# Substitutions in a nanobody against a bacterial DUF6917 domain-containing protein

The target is a bacterial DUF6917 domain-containing protein: MSIAPDKRTVTAVFVKRLRHVRHDRGMTLIPESTRCVRAGDLHELVTTDQTGLSAGSRVDRTGFLGFVEVTRAGVIEAGDVVALPEARVGRVVGFDDCHFPNHYNIIIESTALLTGDHPSVAVEGTVRFEPEAASGRGERP

The starting nanobody, numbered sequentially along its chain: QLQLVESGGGLVQAGGSMRLSCAASRNVEFDIMGWHRQAPGKQRELVAKIYFEVTNYADSVKGRFTISRDNTKNTVYLQMNSLKVEDTAVYYCAAYRHLSNKLYWGQGTQVTVSS

Backbone model:
């Protein structure tokens, strides 16, 4: 039926919600489009409504979803669909490491600056980083 | 090539409702889809956009317009309620294909709101 995915879905749970928005944050996407994550790792989820982003791009417009603890290890990569229990909210576009070694910021492209006030974000609520689904009729090479 | 075809425009009295449809020739589930409009003599402006389950609206239409989509039909909708004369414009469907960084436009459909 569908093409088997190239990697496992990474799962995490929110350990802390964040509720703020910044229009001048100043994050920078690192060159790497992937990050290996271990179960127990804590990372921050940040949304942006900026488009056309690539390595080295400045990310100023940010909404903060919160901190998550990885529950199922794997590789998060640009293009992964970010799914909350009742809503897909965007795709991973890259990473910022301004708080390394404490945690990475996982940057999510969306059409809005979403925060932890989103109805599907709850402490102990799940988030999945799903491999980009294959489409039999998509335009992907 | 992705093709977008709008339909559903026409003449409507102020206070009325109208629903626009945008049929895509290919799957657009993973694209940012939107409606823009252009009144005579004005620049084209964003009305609404949808990406997955996330929507966004221009302030001038919030509470009156609703964007939605049916991925099984590759179709995006704009439900327009409480129409005002100032909503008169050509409405364009747009698709932004993120991975290819390409923006596609339909040919537009005229919406005319009479007082």
């Amino acid at each position: 039926m569908s093409i088997a995915p190239d990697k496992r879905t990474v799962t995490a749970v929110f350990v802390k919600r964040l509720r703020h928005v910044r229009h001048d944050r100043g994050m920078t996407l690192i060159p790497e489009s992937t990050r290996c994550v271990r179960a127990g790792d804590l990372h921050e989820l940040v949304t942006t409504d900026q488009t056309g982003l690539s390595a080295g791009s400045r990310v100023d417009r940010t909404g903060f979803l919160g901190f998550v603890e990885v529950t199922r290890a794997g590789v998060i990569e640009a293009g992964d669909v970010v799914a909350l229990p009742e809503a897909r909210v965007g795709r991973v576009v890259g990473f910022d490491d301004c708080h390394f070694p404490n945690h990475y910021n996982i940057i999510i492209e969306s059409t809005a600056l979403l925060t932890g006030d989103h109805p599907s974000v709850a402490v102990e609520g799940t988030v999945r980083f799903e491999p980009e689904a294959a489409s039999g009729r998509g335009e992907r090479p | 090539q992705l093709q977008l075809v709008e339909s559903g425009g026409g003449l409507v009295q102020a206070g009325g409702s109208m629903r626009l449809s945008c049929a895509a020739s290919r799957n657009v589930e993973f694209d940012i889809m939107g409606w823009h409009r252009q009144a005579p003599g004005k620049q084209r402006e964003l009305v609404a956009k949808i990406y997955f389950e996330v929507t966004n609206y221009a302030d001038s239409v919030k509470g009156r317009f609703t964007i939605s989509r049916d991925n099984t039909k590759n179709t995006v909708y704009l439900q327009m309620n409480s129409l005002k004369v100032e909503d008169t414009a050509v409405y364009y469907c747009a698709a932004y294909r993120h991975l290819s960084n390409k923006l596609y436009w339909g040919q537009g459909t005229q919406v005319t709101v009479s007082s």

All structures and outcomes here come from comparing computed models, and none is measured.

Trial 1. On the matter of Glu29Asp, in CDR1, predicted binding suffers relative to the starting design, which serves as the reference until a variant betters it. Glu29 forms a salt bridge with target Arg88, whereas the Asp variant cannot be placed reliably on the target. The charge is the same, so the shorter reach may be the problem.

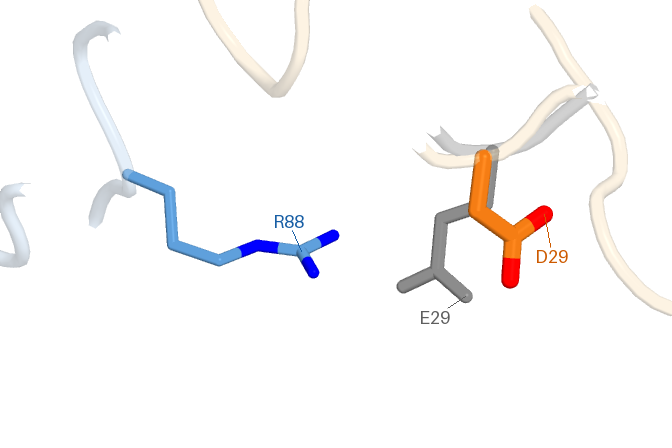
Glu29Asp beside target Arg88, with the old side chain gray, the new one orange and the target residue blue. The close-ups each come from a single predicted structure, whose polar contacts are dashed; the text goes by what most predictions agree on, which may be fewer bonds.

Trial 2. Carrying Arg26Lys in CDR1, the binder is predicted to bind much like the reference. Arg26 lies against target Glu139 in a salt bridge, while Lys finds no stable partner, and binder Arg69 now sits near the like-charged target Arg88. The Glu139 pairing appears dispensable, though with nothing gained Arg26 stays.

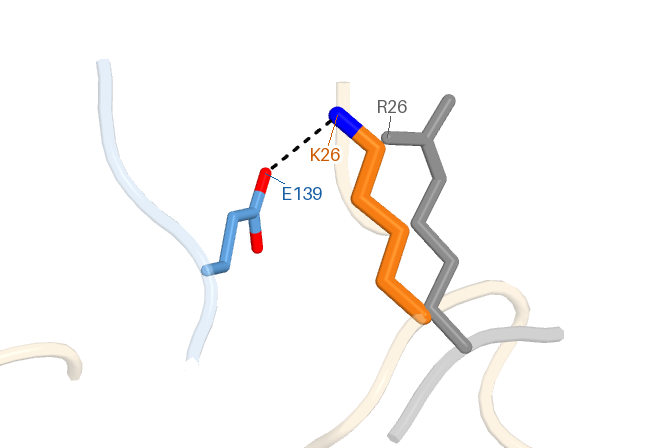
Arg26Lys with target Glu139.

Trial 3. If Ile32Ser were made in CDR1, binding would probably be about the same. Ile32 rests on target Thr111, which Ser only grazes, and the backbone hydrogen bond between binder Val54 and that threonine also goes. Neither loss seems to cost much in this setting, and the reference is unchanged.

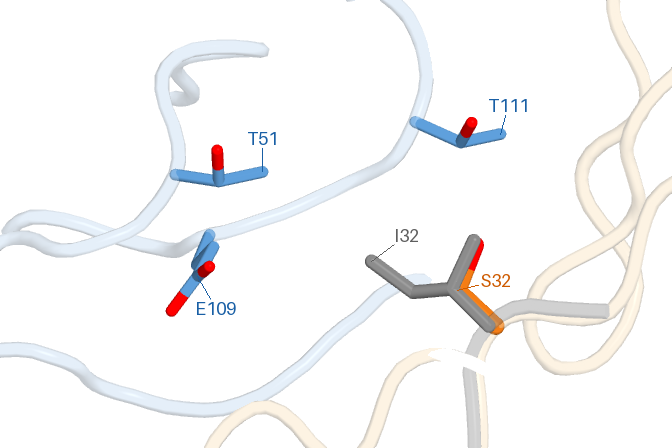
Ile32Ser with target Thr51, Glu109 and Thr111.

Trial 4. Phe52Gln, in CDR2, is predicted to render the binder far less potent at binding the target. The Phe ring covers Val81, Arg88 and Gly90 on the target's strands, and the Gln variant has no dependable pose. Glycine leaves the strand backbone exposed, a flat surface that plausibly suits a ring much better than a flexible amide.

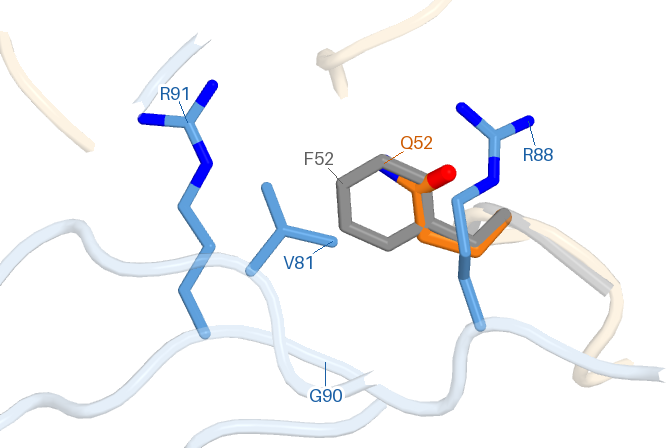
Phe52Gln laid onto the reference pose, with target Val81, Arg88 and Gly90.

Trial 5. With Leu99Ile, in CDR3, predicted binding is essentially unaffected. Leu99 only brushes target Arg91, Glu132 and Arg140, and Ile brushes Glu132 alone. Moving a methyl branch presumably matters little in so loose a contact, and Leu is retained.

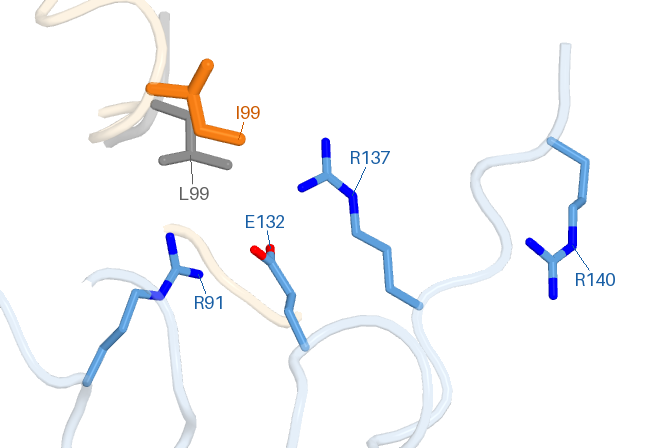
Leu99Ile with target Arg91, Glu132 and Arg140.

Trial 6. Carrying Phe52Val, the binder is predicted to bind worse than the reference. Its placement is uncertain, so there are no new contacts to read. Val keeps this CDR2 position hydrophobic but is probably too small to span target Val81, Arg88 and Gly90 as the ring does.

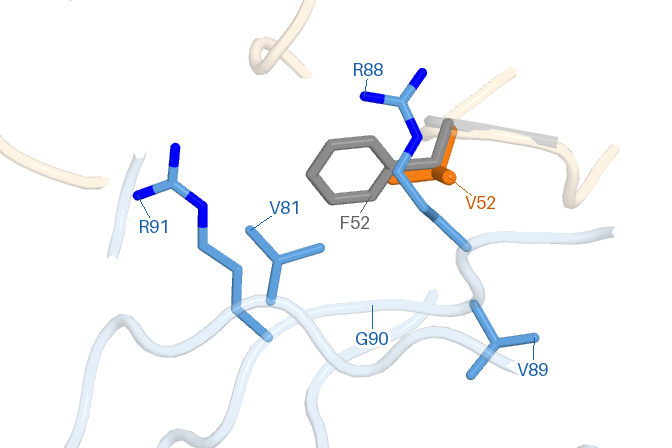
Phe52Val laid onto the reference pose, with target Val81, Arg88, Val89 and Gly90.

Trial 7. If Phe52Arg were made, binding would probably be severely compromised. The ring is gone, and again no convincing pose emerges. Arg would bring a positive charge close to target Arg88 and Arg91. Since both polar replacements lose more than Val, the site seems to want a nonpolar surface as well as size, and Phe52 stays.

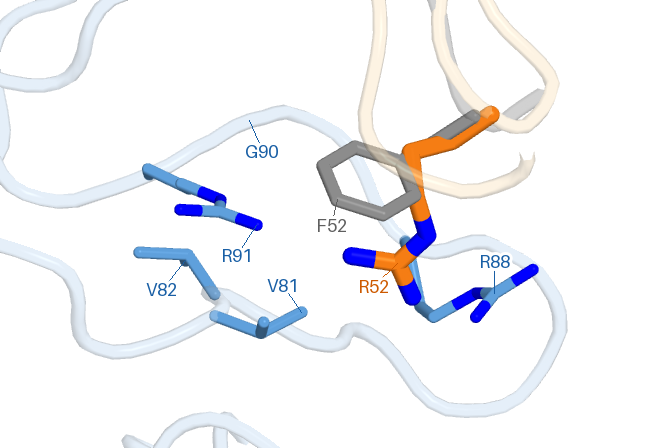
Phe52Arg laid onto the reference pose, with target Val81, Arg88, Gly90 and Arg91.

Trial 8. Tyr51Asn, in CDR2, renders the nanobody a weaker binder in the prediction. Tyr51 lies across target Gly90, Glu109, Ser110 and Thr111, while the Asn variant settles into no clear position. A small polar amide may pack too poorly here to repay the cost of shedding its water.

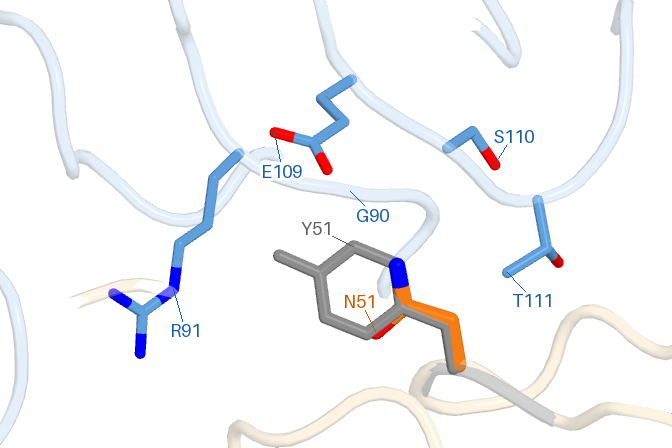
Tyr51Asn laid onto the reference pose, with target Gly90, Glu109, Ser110 and Thr111.

Trial 9. As for Phe30Tyr, in CDR1, predicted binding hardly moves. Tyr keeps the ring's contacts with target Val81 and Arg91 and reaches Glu132 and Ser135, adding a hydrogen bond to Ser135 and a backbone hydrogen bond to Arg91. These contacts do not explain the lack of gain, and Phe30 remains.

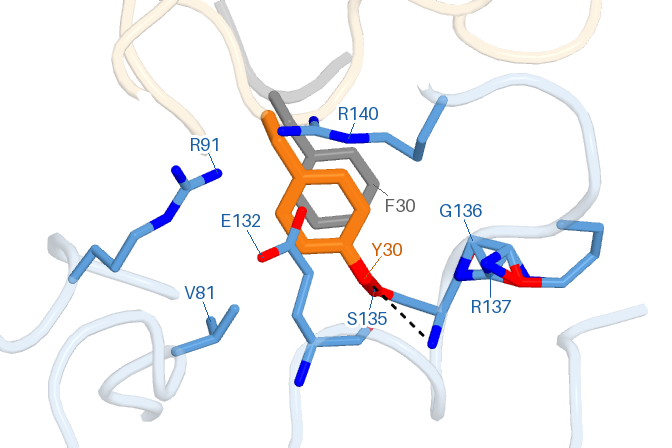
Phe30Tyr with target Val81, Arg91, Glu132 and Ser135.

Trial 10. Carrying Glu53Asp in CDR2, the binder is predicted to bind better, and it becomes the reference. Like Glu, Asp sits against target Ala87 and hydrogen bonds to the backbone of target Arg88, including a main-chain pairing. The salt bridge to Arg88 is actually lost, so the contacts offer no direct explanation. Perhaps a shorter side chain fits more comfortably beside the strand.

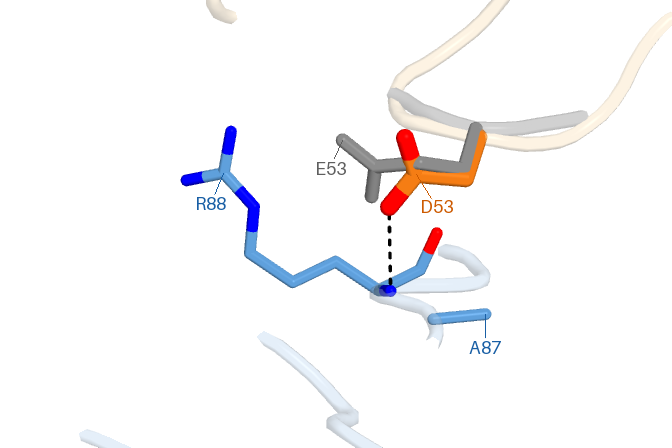
Glu53Asp with target Ala87 and Arg88.

Trial 11. If Asp53Tyr were made, binding would probably be compromised. The binder adopts a different pose, with Tyr against target Arg91 and without this position's contacts to Ala87 and the Arg88 backbone. The likely reading is that a bulky ring does not fit the original arrangement, and Asp53 is kept.

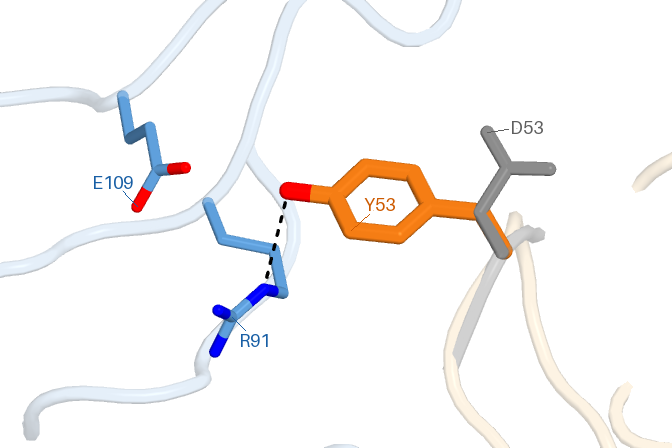
Asp53Tyr with target Arg91 and Glu109, the old binder laid onto the new pose.

Trial 12. Tyr51Leu is predicted to render the binder far more potent at binding the target, and it joins Asp53 in the reference. Leu keeps the contact with target Gly90 but gives up those with Glu109, Ser110 and Thr111. Meanwhile, binder Ile32 comes against target Glu109, and binder Tyr96 against target Gly52. A compact hydrophobic residue in CDR2 may allow CDR1 and CDR3 to seat more closely.

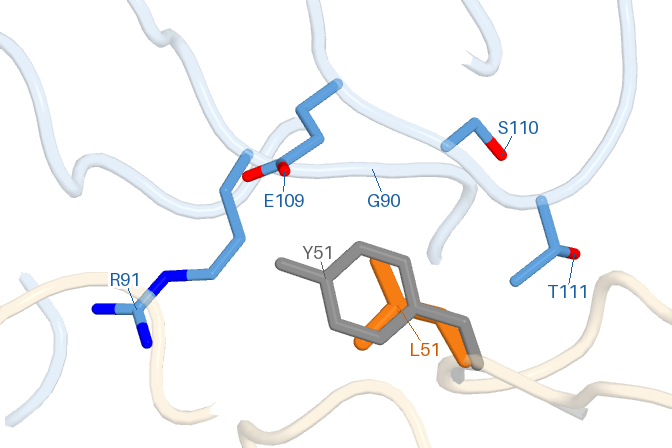
Tyr51Leu with target Gly90, Glu109, Ser110 and Thr111.

Trial 13. With Val54Met, in CDR2, predicted binding suffers. Val54 nestles among target Val89, Thr111 and Leu114, with a backbone hydrogen bond to Thr111, and Met retains only Val89. Binder Phe30 and Leu99 gain contacts with target Arg91 and Val93, respectively. However, binder Glu29 loses its salt bridge to target Arg88, and binder Ile32 and Asp53 come away from target Thr111 and Ala87. The longer side chain seems to shift the whole interface, and Val54 stays.

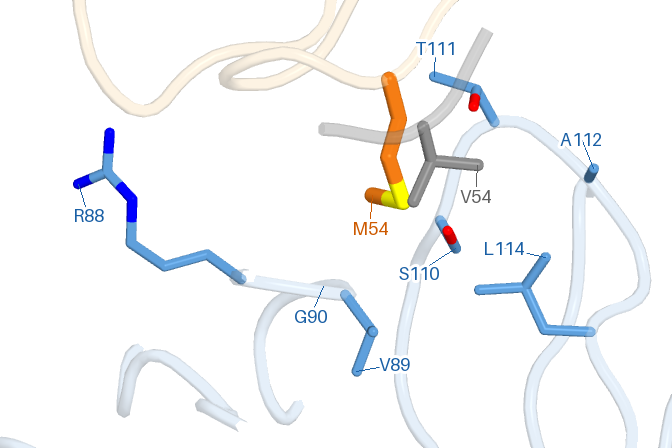
Val54Met with target Val89, Thr111 and Leu114.

Trial 14. Carrying Leu51His, the binder is predicted to bind far worse than the reference. His touches target Arg91 and Thr111 as well as the Gly90 that Leu covers, so lost contact is not the evident cause. Taken with the Asn and Tyr results, this suggests that polar groups are costly to bury here, and Leu51 is retained.

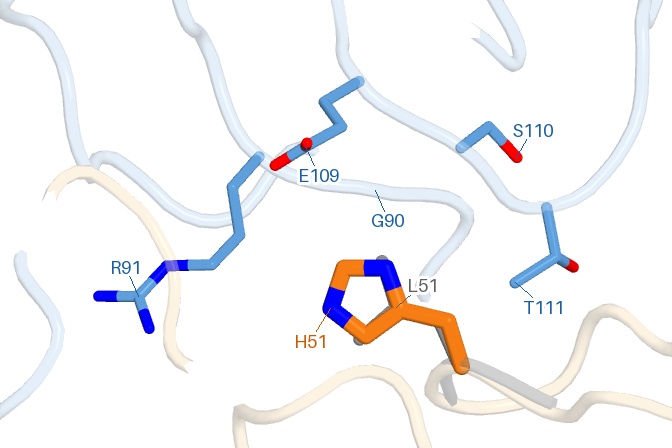
Leu51His with target Gly90, Arg91 and Thr111.

Trial 15. If His98Ser were made in CDR3, binding would probably improve, and this variant becomes the reference. His98 presses against target Val93 and Glu109 and hydrogen bonds to the latter. Ser keeps only the hydrogen bond, and binder Tyr96 loses its packing against target Gly52. The gain is not obvious from the contacts, although a small hydroxyl may satisfy the carboxylate with less crowding.

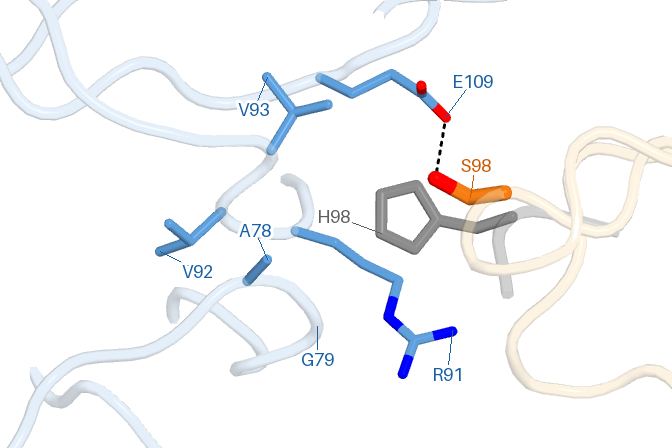
His98Ser with target Val93 and Glu109.

Trial 16. Asp53Gly leaves the binder neither more nor less potent in predicted binding. Gly merely skims target Arg88, without the Ala87 contact or the hydrogen bonds that Asp makes. Since Gly matches Asp while Glu and Tyr rank below it, small size probably matters more here than charge. The reference keeps Asp53.

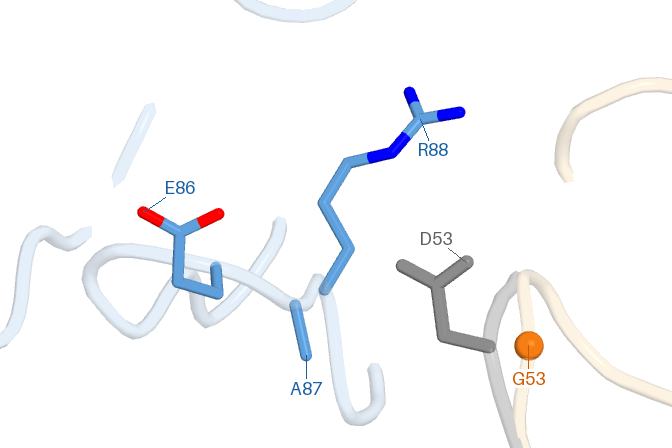
Asp53Gly with target Glu86, Ala87 and Arg88.

The best design overall carries Tyr51Leu, Glu53Asp and His98Ser. Its interface is modelled with confidence, and it is predicted to bind far better than the starting nanobody.

Its sequence: QLQLVESGGGLVQAGGSMRLSCAASRNVEFDIMGWHRQAPGKQRELVAKILFDVTNYADSVKGRFTISRDNTKNTVYLQMNSLKVEDTAVYYCAAYRSLSNKLYWGQGTQVTVSS

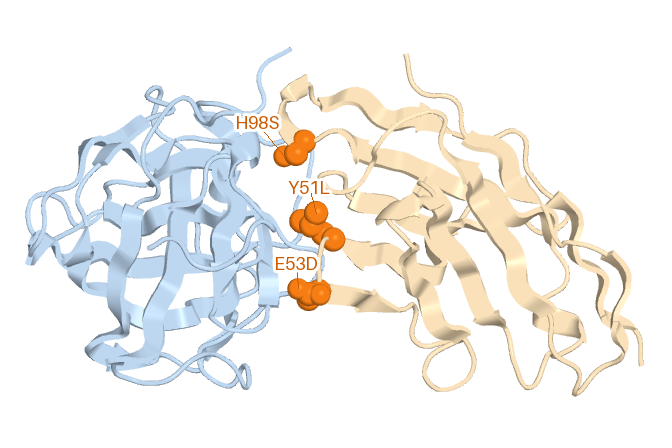
The whole final complex, with the target pale blue, the binder pale orange and the side chains that differ from the start as orange spheres.

The predictions favor a binder that lays CDR2 closely along the target strand from Ala87 to Arg91. On the binder, that means Phe at 52, a compact hydrophobic residue such as Leu at 51, a small residue at 53, and Val at 54 against target Val89 and Leu114. Around this core, they favor Glu over Asp at binder position 29 to reach target Arg88, and a small hydrogen-bond donor at 98 for target Glu109. Binder positions 26, 30, 32 and 99 each tolerate the one alternative tried.

The changes to avoid in the binder are polar side chains at 51, polar or smaller ones at 52, and longer or bulkier ones at 53 and 54. Added contacts alone are a poor guide, since all three favorable substitutions make a side chain smaller.